The target was an HPt domain-containing protein from Clostridium.

Target sequence: MNITEKDLVVEVKEKYRDLVPIFLNARLSDVEKLEVAVEFSDFETVGLIGHSIHGAGGSYGFQFASKLGEELEAAAARENSTEIIAIINSLREYLASVKVTYID

Starting nanobody (VHH), numbered sequentially along the chain: EVQLQESGGGLVQAGGSLRLSCAASGSIFSDSIMGWYRQAPGKQREVVAVINSAEITRYVDSVKGRFTISRDNAKNTVYLQMNSLKPEDTAVYYCNVKDYSLGYFTEWGKGTLVTVSS

Backbone model:
């Protein structure tokens, strides 16, 4: 899945400013865990992490991350390592490029 | 471009130890995952151990407690310390680097033979 310019801008309420770095660092940790899991064909772990990204992304308004989490769950259910690797790459690219703007 | 060169293979008696090294030439990505894979005669290549940039490691069950993977980013080198070797560990061992960033990249070494005699 390709990242669009609209996907890269996320508006977050000012009251959550201090939580955003924590959220983003957890997603980077997820990417690193996913890399190890897929190399061992551990689709159960990939699915669990995908589910977590899906829920957390949605809760913080990071809709593209949430969508990647959902896709990761589905690819894990298909046991498709090639698909999973592509999604991991998309997630890493997203986390490196996403811009957060704070609103009241 | 990254080129990988393995060393440290050889013939060892069961119960012995070997340390494999894999040196990367050219640039290496600090956010890469590196690993050791092995291929025994007549079998498919299997993962042995991996280590990512955060130094999270994972081992195939058959080597847990006997093998240790480590990396030295200053030397662009990954190591596999193999203790309590068994004849079943006999294989060609391959080093691998993967970078999932834009453009997805993977590179394999040429392999080093490990033979464990009973």
């Amino acid at each position: 899945m390709n990242i669009t310019e609209k996907d890269l801008v996320v508006e977050v309420k000012e009251k959550y400013r201090d939580l955003v770095p924590i959220f983003l660092n957890a997603r980077l940790s997820d990417v690193e865990k996913l890399e190890v899991a897929v190399e061992f064909s551990d689709f159960e772990t990939v699915g669990l992490i995908g589910h977590s990204i899906h829920g957390a992304g949605g809760s913080y308004g990071f809709q593209f991350a949430s969508k990647l989490g959902e896709e990761l769950e589905a690819a894990a259910a298909r046991e498709n390592s090639t698909e999973i690797i592509a999604i991991i790459n998309s997630l890493r690219e997203y986390l490196a490029s996403v811009k957060v703007t704070y609103i009241d | 471009e990254v080129q990988l060169q393995e060393s440290g293979g050889g013939l060892v008696q069961a119960g012995g130890s070997l340390r494999l090294s894999c040196a990367a030439s050219g640039s290496i990505f600090s956010d890469s995952i590196m690993g050791w894979y092995r291929q025994a005669p007549g079998k498919q290549r299997e993962v042995v151990a991996v280590i990512n940039s955060a130094e999270i490691t994972r081992y195939v069950d058959s080597v847990k407690g006997r093998f240790t993977i480590s990396r030295d980013n200053a030397k662009n080198t990954v190591y596999l310390q193999m203790n309590s070797l068994k004849p079943e560990d006999t294989a060609v061992y391959y080093c691998n680097v993967k970078d999932y960033s834009l453009g997805y990249f993977t590179e394999w070494g040429k392999g080093t033979l490990v033979t464990v005699s009973s």

Every structure here was computed, so read each effect on binding as a prediction, not a measurement.

## Variant 1: positions 58 and 98

The binder's Arg58 was changed to Val and Lys98 to Arg. Predicted target engagement fell far below that of the starting parent sequence. In CDR2, Arg58 had rested against target Val36 and Phe40 and formed a salt bridge with Asp42, while Lys98 in CDR3 had paired with target Glu39. The variant could not be placed reliably on the target, so its new contacts were unknown, and both substitutions were dropped.

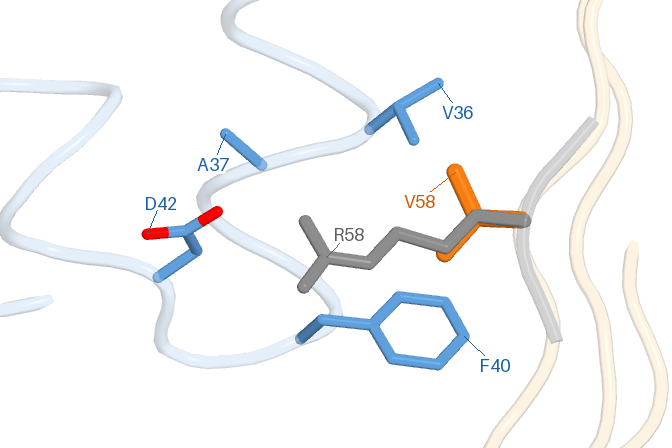
Arg58 to Val, overlaid on the parent pose near target Val36, Phe40 and Asp42, with the old side chain gray, the new one orange and target residues blue. Throughout, dashed lines are the polar contacts of just the one model drawn; the discussion ignores those that don't recur across predictions.

## Variant 2: positions 59 and 104

In terms of predicted binding, Tyr59 to Lys with Tyr104 to Glu was a step backward from the parent sequence. Binder Tyr59 in CDR2 had only grazed target Phe40, while Tyr104 in CDR3 had leaned on target Ile85. Charges may be unwelcome beside these hydrophobic residues, but no dependable pose emerged to support that reading.

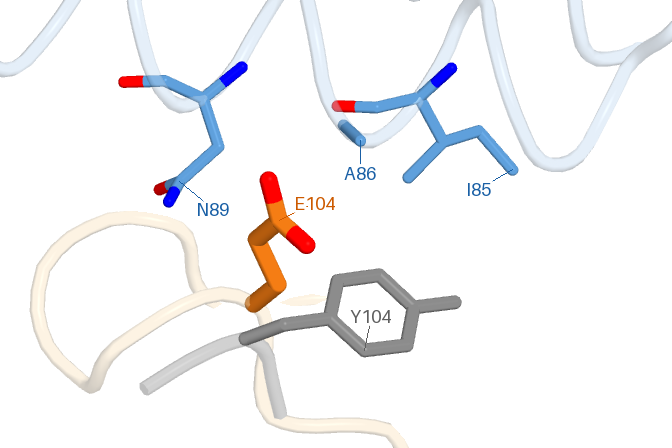
Tyr104 to Glu, overlaid on the parent pose near target Ile85, Ala86 and Asn89.

## Variant 3: positions 98 and 100

Modelled binding by the variant carrying Lys98 to Tyr and Tyr100 to Ser trailed that of the parent sequence by a wide margin. Both CDR3 residues had engaged target Glu39, through a salt bridge and a hydrogen bond respectively, and the Tyr100 ring had covered target Glu35, Ile85, Ile88 and Asn89. Losing the charge, the ring or both could have been responsible, as the variant had no trustworthy pose.

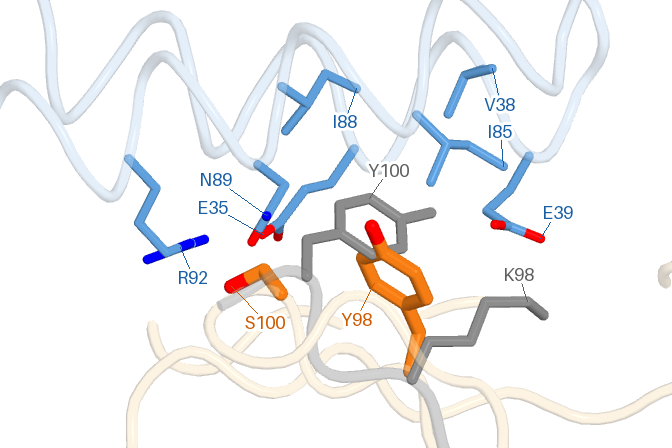
Lys98 to Tyr and Tyr100 to Ser, overlaid on the parent pose near target Glu35, Glu39, Ile85 and Ile88.

## Variant 4: position 33

The computed interaction between the target and the Ile33 to Leu variant benefited. In CDR1, Ile33 had touched target Glu35 and Val36, whereas Leu33 met only Val36 and the pose shifted. Binder Tyr37 and Val47 settled against target Glu39, and binder Tyr100 reached target Val31. In exchange, hydrogen bonds from Tyr37 to Glu39 and from binder Asn52 to the target's Glu32 backbone disappeared. Leucine's different branching may have allowed a better overall fit. This variant became the parent sequence.

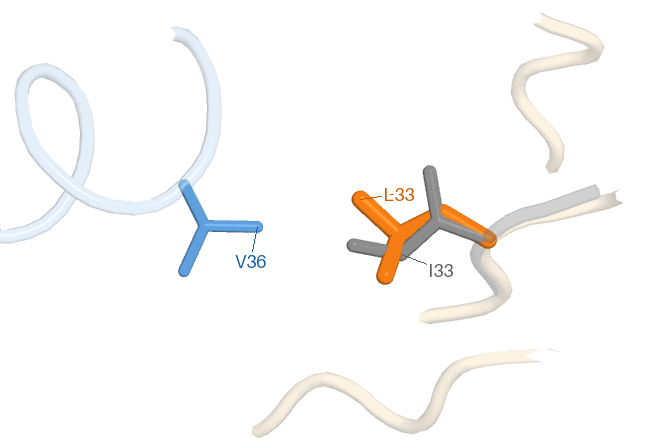
Ile33 to Leu beside target Val36, with the previous binder overlaid on the new pose.

## Variant 5: positions 52 and 100

Changing Asn52 to Thr and Tyr100 to Phe greatly improved predicted target engagement over the parent sequence. In CDR2, Thr52 still hydrogen-bonded to target Glu32 and now also nestled against it. Tyr100 had lain on target Val31, Glu32 and Glu35, with a hydrogen bond to the last. As the pose shifted again, Phe100 contacted target Glu35, Val38, Ile85 and Ile88, a largely hydrophobic patch that plausibly suited a ring without a hydroxyl.

Binder Tyr37 regained its hydrogen bond to target Glu39, binder Ser53 gained one to Glu32, and Leu33 moved from target Val36 to Glu39. Neither substitution could be credited alone, and both entered the parent sequence.

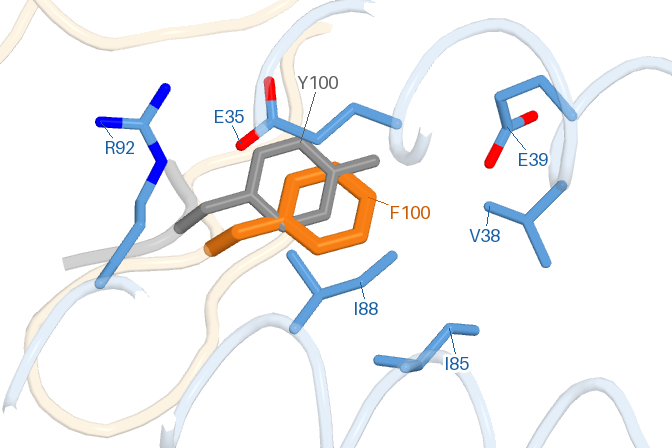
Tyr100 to Phe among target Glu35, Val38, Ile85 and Ile88, with the previous binder overlaid on the new pose.

## Variant 6: positions 56 and 58

For modelled binding, Ile56 to Pro with Arg58 to Asp was a large step backward from the parent sequence. Binder Asp58 still lay against target Val36 and Phe40, but it lost the salt bridge to Asp42 and may have repelled that residue. Also in CDR2, Pro56 kept only some of isoleucine's faint contacts and could have constrained the backbone.

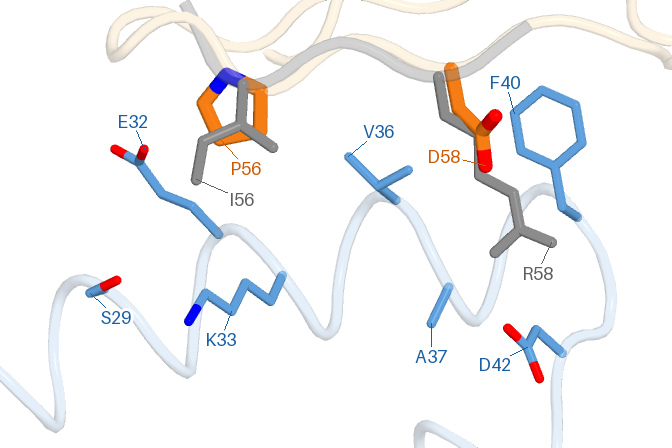
Ile56 to Pro and Arg58 to Asp near target Glu32, Val36, Phe40 and Asp42.

## Variant 7: positions 56 and 59

With Ile56 changed to Gly and Tyr59 to Ser, predicted binding trailed that of the parent sequence. Ile56 had brushed target Ser29, Glu32, Lys33 and Val36, whereas glycine made no lasting contact. Ser59 skimmed target Phe40 as tyrosine had. Lost hydrophobic surface or a looser CDR2 might explain the decline.

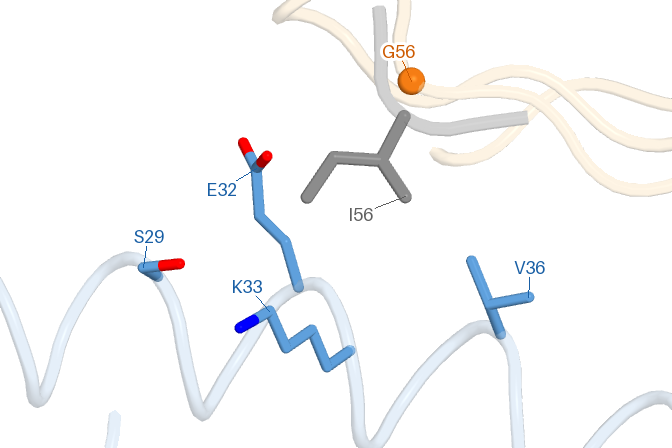
Ile56 to Gly near target Ser29, Glu32, Lys33 and Val36.

## Variant 8: position 54

The modelled interaction between the target and the Ala54 to Gly variant was essentially unaffected. This CDR2 residue hydrogen-bonded to target Glu32 through its own backbone, which glycine also did. The methyl group seemed dispensable, but without a gain the parent sequence kept alanine.

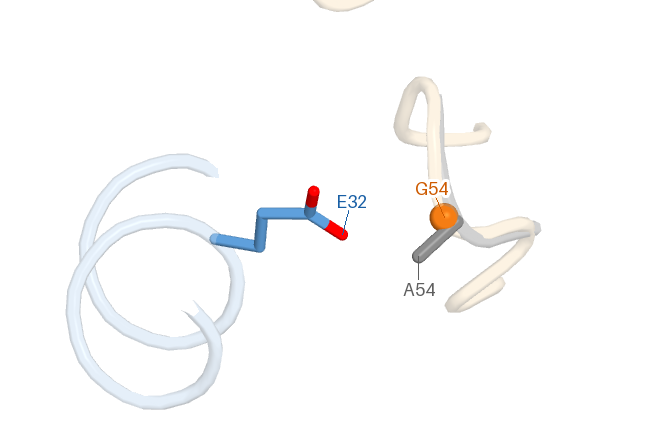
Ala54 to Gly beside target Glu32.

## Variant 9: position 58

Changing Arg58 to Leu sharply reduced predicted target engagement relative to the parent sequence. Leucine preserved the packing against target Val36 and Phe40 but gave up the contact and salt bridge with Asp42. Because this substitution came alone, it suggested that hydrophobic packing here could not replace a positive charge near the target's aspartate.

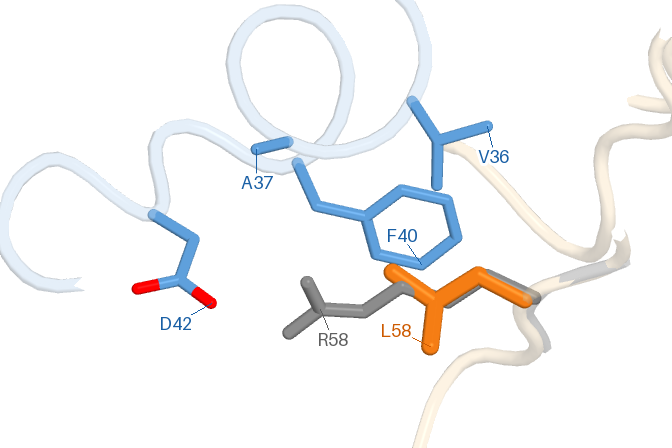
Arg58 to Leu near target Val36, Phe40 and Asp42.

## Variant 10: position 101

In terms of computed binding, Ser101 to Gly was neither a gain nor a loss relative to the parent sequence. Either residue at this CDR3 position made only glancing contact with target Asn89 and Arg92, so the hydroxyl apparently contributed little. The variant was set aside.

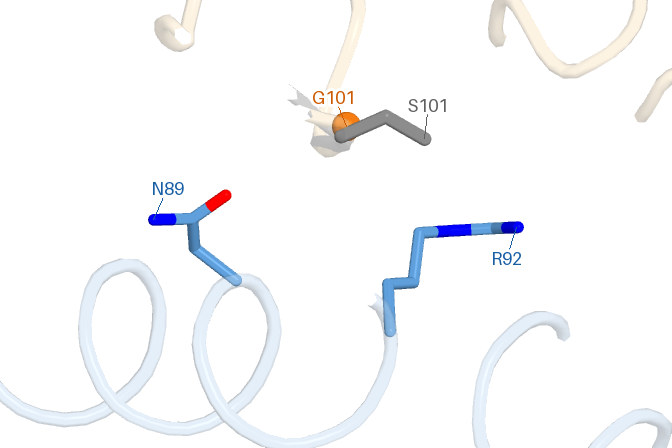
Ser101 to Gly near target Asn89 and Arg92.

## Variant 11: positions 53 and 58

Predicted binding by the variant carrying Ser53 to Gly and Arg58 to Lys resembled that of the parent sequence. Gly53 lost serine's hydrogen bond to target Glu32, and Lys58 stayed against target Val36 and Phe40 without bridging to Asp42. Leucine had made the same contacts and fared far worse, which hinted that positive charge mattered more than the specific salt bridge. Neither substitution was kept.

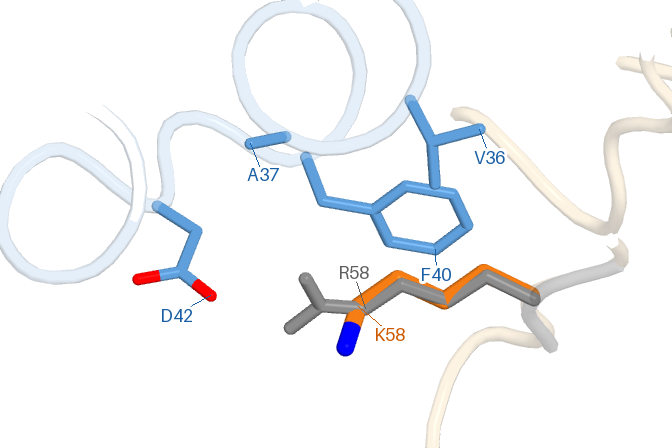
Arg58 to Lys near target Val36, Phe40 and Asp42.

## Variant 12: position 56

The computed interaction between the target and the Ile56 to Asn variant suffered. Of isoleucine's light contacts, asparagine retained only that with target Glu32, and binder Ser53 lost its hydrogen bond to the same glutamate. That bond had seemed expendable in the previous variant, so the loss of hydrophobic character was perhaps the likelier cause.

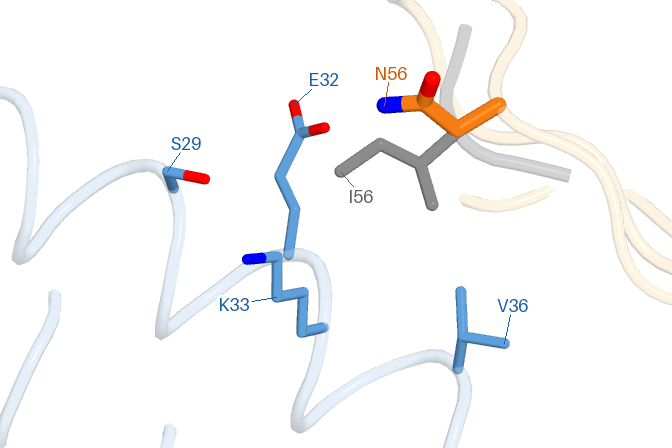
Ile56 to Asn near target Ser29, Glu32, Lys33 and Val36.

## Variant 13: positions 58 and 104

Together, Arg58 to Asn and Tyr104 to Ile reduced predicted target engagement relative to the parent sequence. Asn58 remained on target Val36 and Phe40 but lost Asp42, while Ile104 kept tyrosine's contact with target Ile85 and added Asn89. The decline fitted a need for positive charge at position 58, although the two effects were not separated.

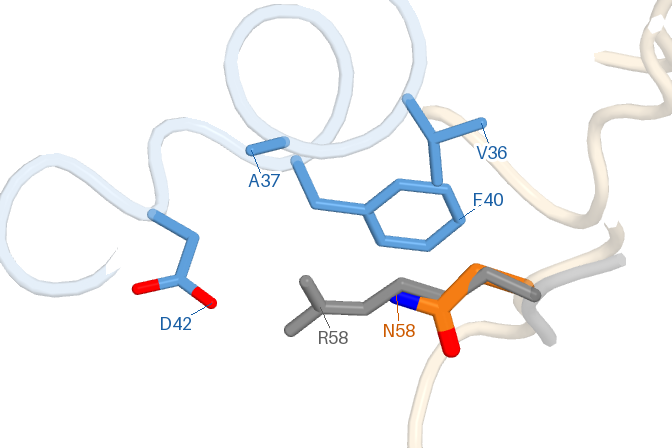
Arg58 to Asn near target Val36, Phe40 and Asp42.

## Variant 14: position 56

For modelled binding, Ile56 to Leu was neither an advance nor a setback. Leucine sat against target Lys33 and Val36, which isoleucine had merely brushed, yet the closer contact brought no advantage. Either bulky aliphatic side chain appeared adequate, and the parent sequence retained Ile56.

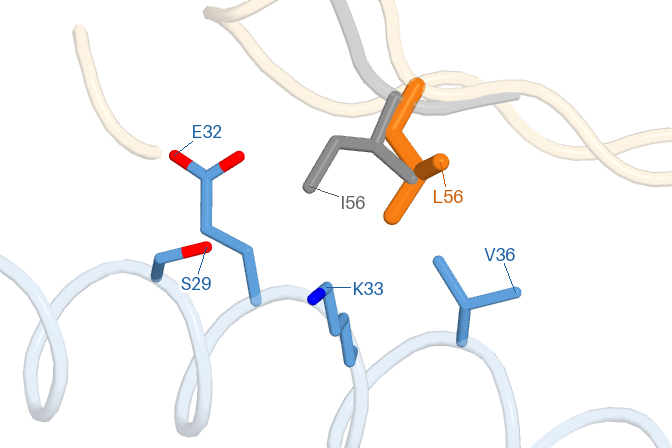
Ile56 to Leu near target Ser29, Glu32, Lys33 and Val36.

## Variant 15: positions 101 and 102

Predicted binding by the variant combining Ser101 to Gly and Leu102 to Arg surpassed that of the parent sequence. In CDR3, Gly101 added a faint contact with target Glu93 to those with Asn89 and Arg92, and Arg102 only grazed Asn89, as leucine had. These contacts did not explain the gain. Since Gly101 alone had been neutral, arginine probably contributed, by itself or with the glycine, perhaps through longer-range attraction to the acidic target surface. Both substitutions joined the parent sequence.

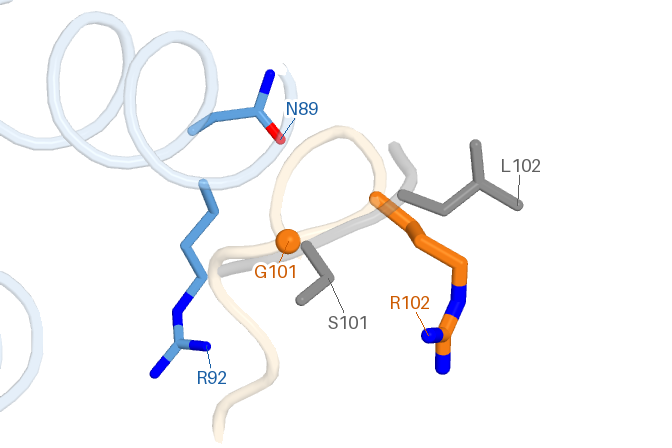
Ser101 to Gly and Leu102 to Arg near target Asn89 and Arg92.

## Variant 16: positions 31 and 55

When Asp31 was changed to Asn and Glu55 to Gly, the modelled interaction with the target was little affected. Asp31 in CDR1 had formed a salt bridge with target Arg92 in the starting design but by now hardly reached it, whereas Asn31 rested against it. Position 55 in CDR2 made no consistent contact before or after. Neither acidic group seemed essential, and the parent sequence stayed unchanged.

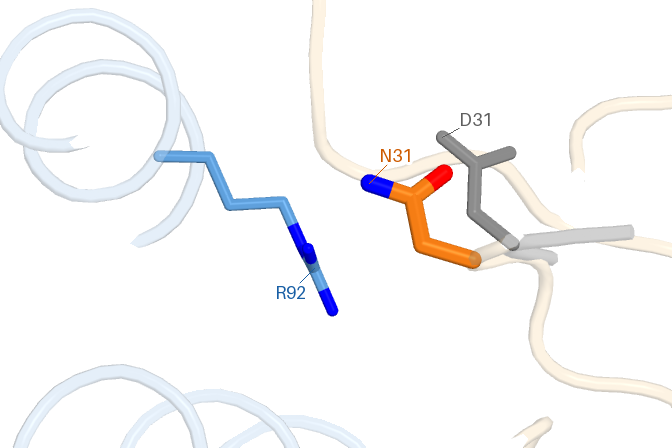
Asp31 to Asn beside target Arg92.

## Variant 17: position 33

Changing Leu33 to Arg greatly reduced predicted target engagement relative to the parent sequence. Arginine lay against target Glu39, as leucine had, without forming a salt bridge. Meanwhile, target Glu32 lost its packing with binder Thr52 and its hydrogen bond to the backbone of binder Ala54. The longer, charged side chain may have disturbed the neighboring CDR2, a reminder that a nearby opposite charge does not guarantee a useful pairing.

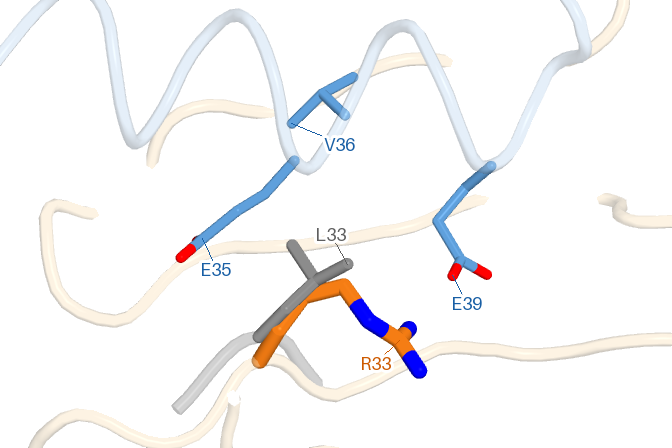
Leu33 to Arg near target Glu35, Val36 and Glu39.

## Variant 18: positions 32 and 54

In terms of expected binding, Ser32 to Ala with Ala54 to Gly was level with the parent sequence. Binder position 32 in CDR1 had no stable target contact in either form, and Gly54 again preserved the backbone hydrogen bond to target Glu32. Neither substitution was carried forward.

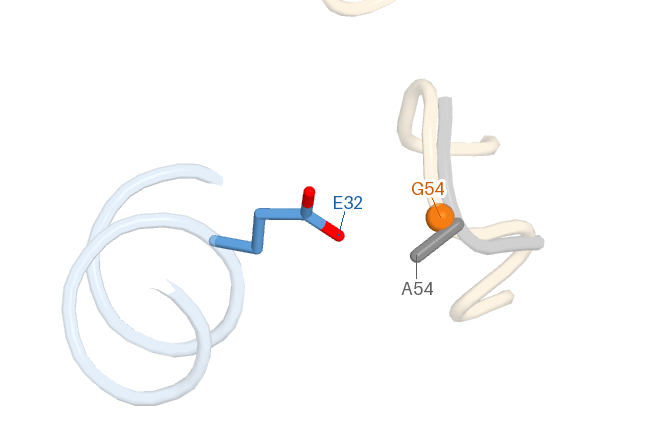
Ala54 to Gly beside target Glu32.

## What the predictions favored

The best design was variant 15, with predicted binding far better than that of the starting nanobody and a confidently modelled interface. It carried Ile33 to Leu, Asn52 to Thr, Tyr100 to Phe, Ser101 to Gly and Leu102 to Arg.

Final sequence: EVQLQESGGGLVQAGGSLRLSCAASGSIFSDSLMGWYRQAPGKQREVVAVITSAEITRYVDSVKGRFTISRDNAKNTVYLQMNSLKPEDTAVYYCNVKDFGRGYFTEWGKGTLVTVSS

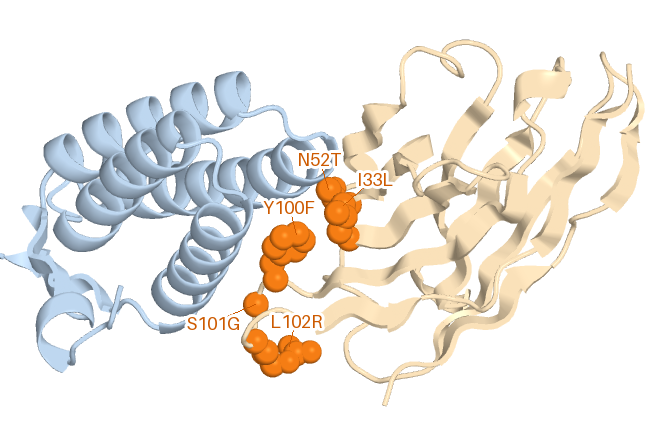
The whole final complex, with the target pale blue, the binder pale orange and side chains that differ from the start as orange spheres.

The predictions favored a binder that covered the hydrophobic patches on the target's helices and supplied polar partners for the surrounding acidic residues. Binder Val47, Val50 and Arg58 covered the patch formed by target Val36 and Phe40. Binder Phe100 lay against target Glu35, Val38, Ile85 and Ile88, with the binder's aromatic Tyr104 also on Ile85. Target Glu39 was held by binder Tyr37 and Lys98, target Glu32 by binder Thr52, Ser53 and the Ala54 backbone, and target Asn89 by the backbone of binder Gly103.

The clearest predicted preferences in the binder were leucine at position 33, a bulky aliphatic residue at 56 and a positive charge at 58, near target Asp42. Thr52 with Phe100, and Gly101 with Arg102, were favored as pairs. The models argued against arginine at 33, asparagine at 56 and neutral or acidic residues at 58. With less certainty, because those substitutions came in combination, they also discouraged glycine or proline at 56, replacing Lys98 or Tyr59, and removing the aromatic rings at 100 and 104.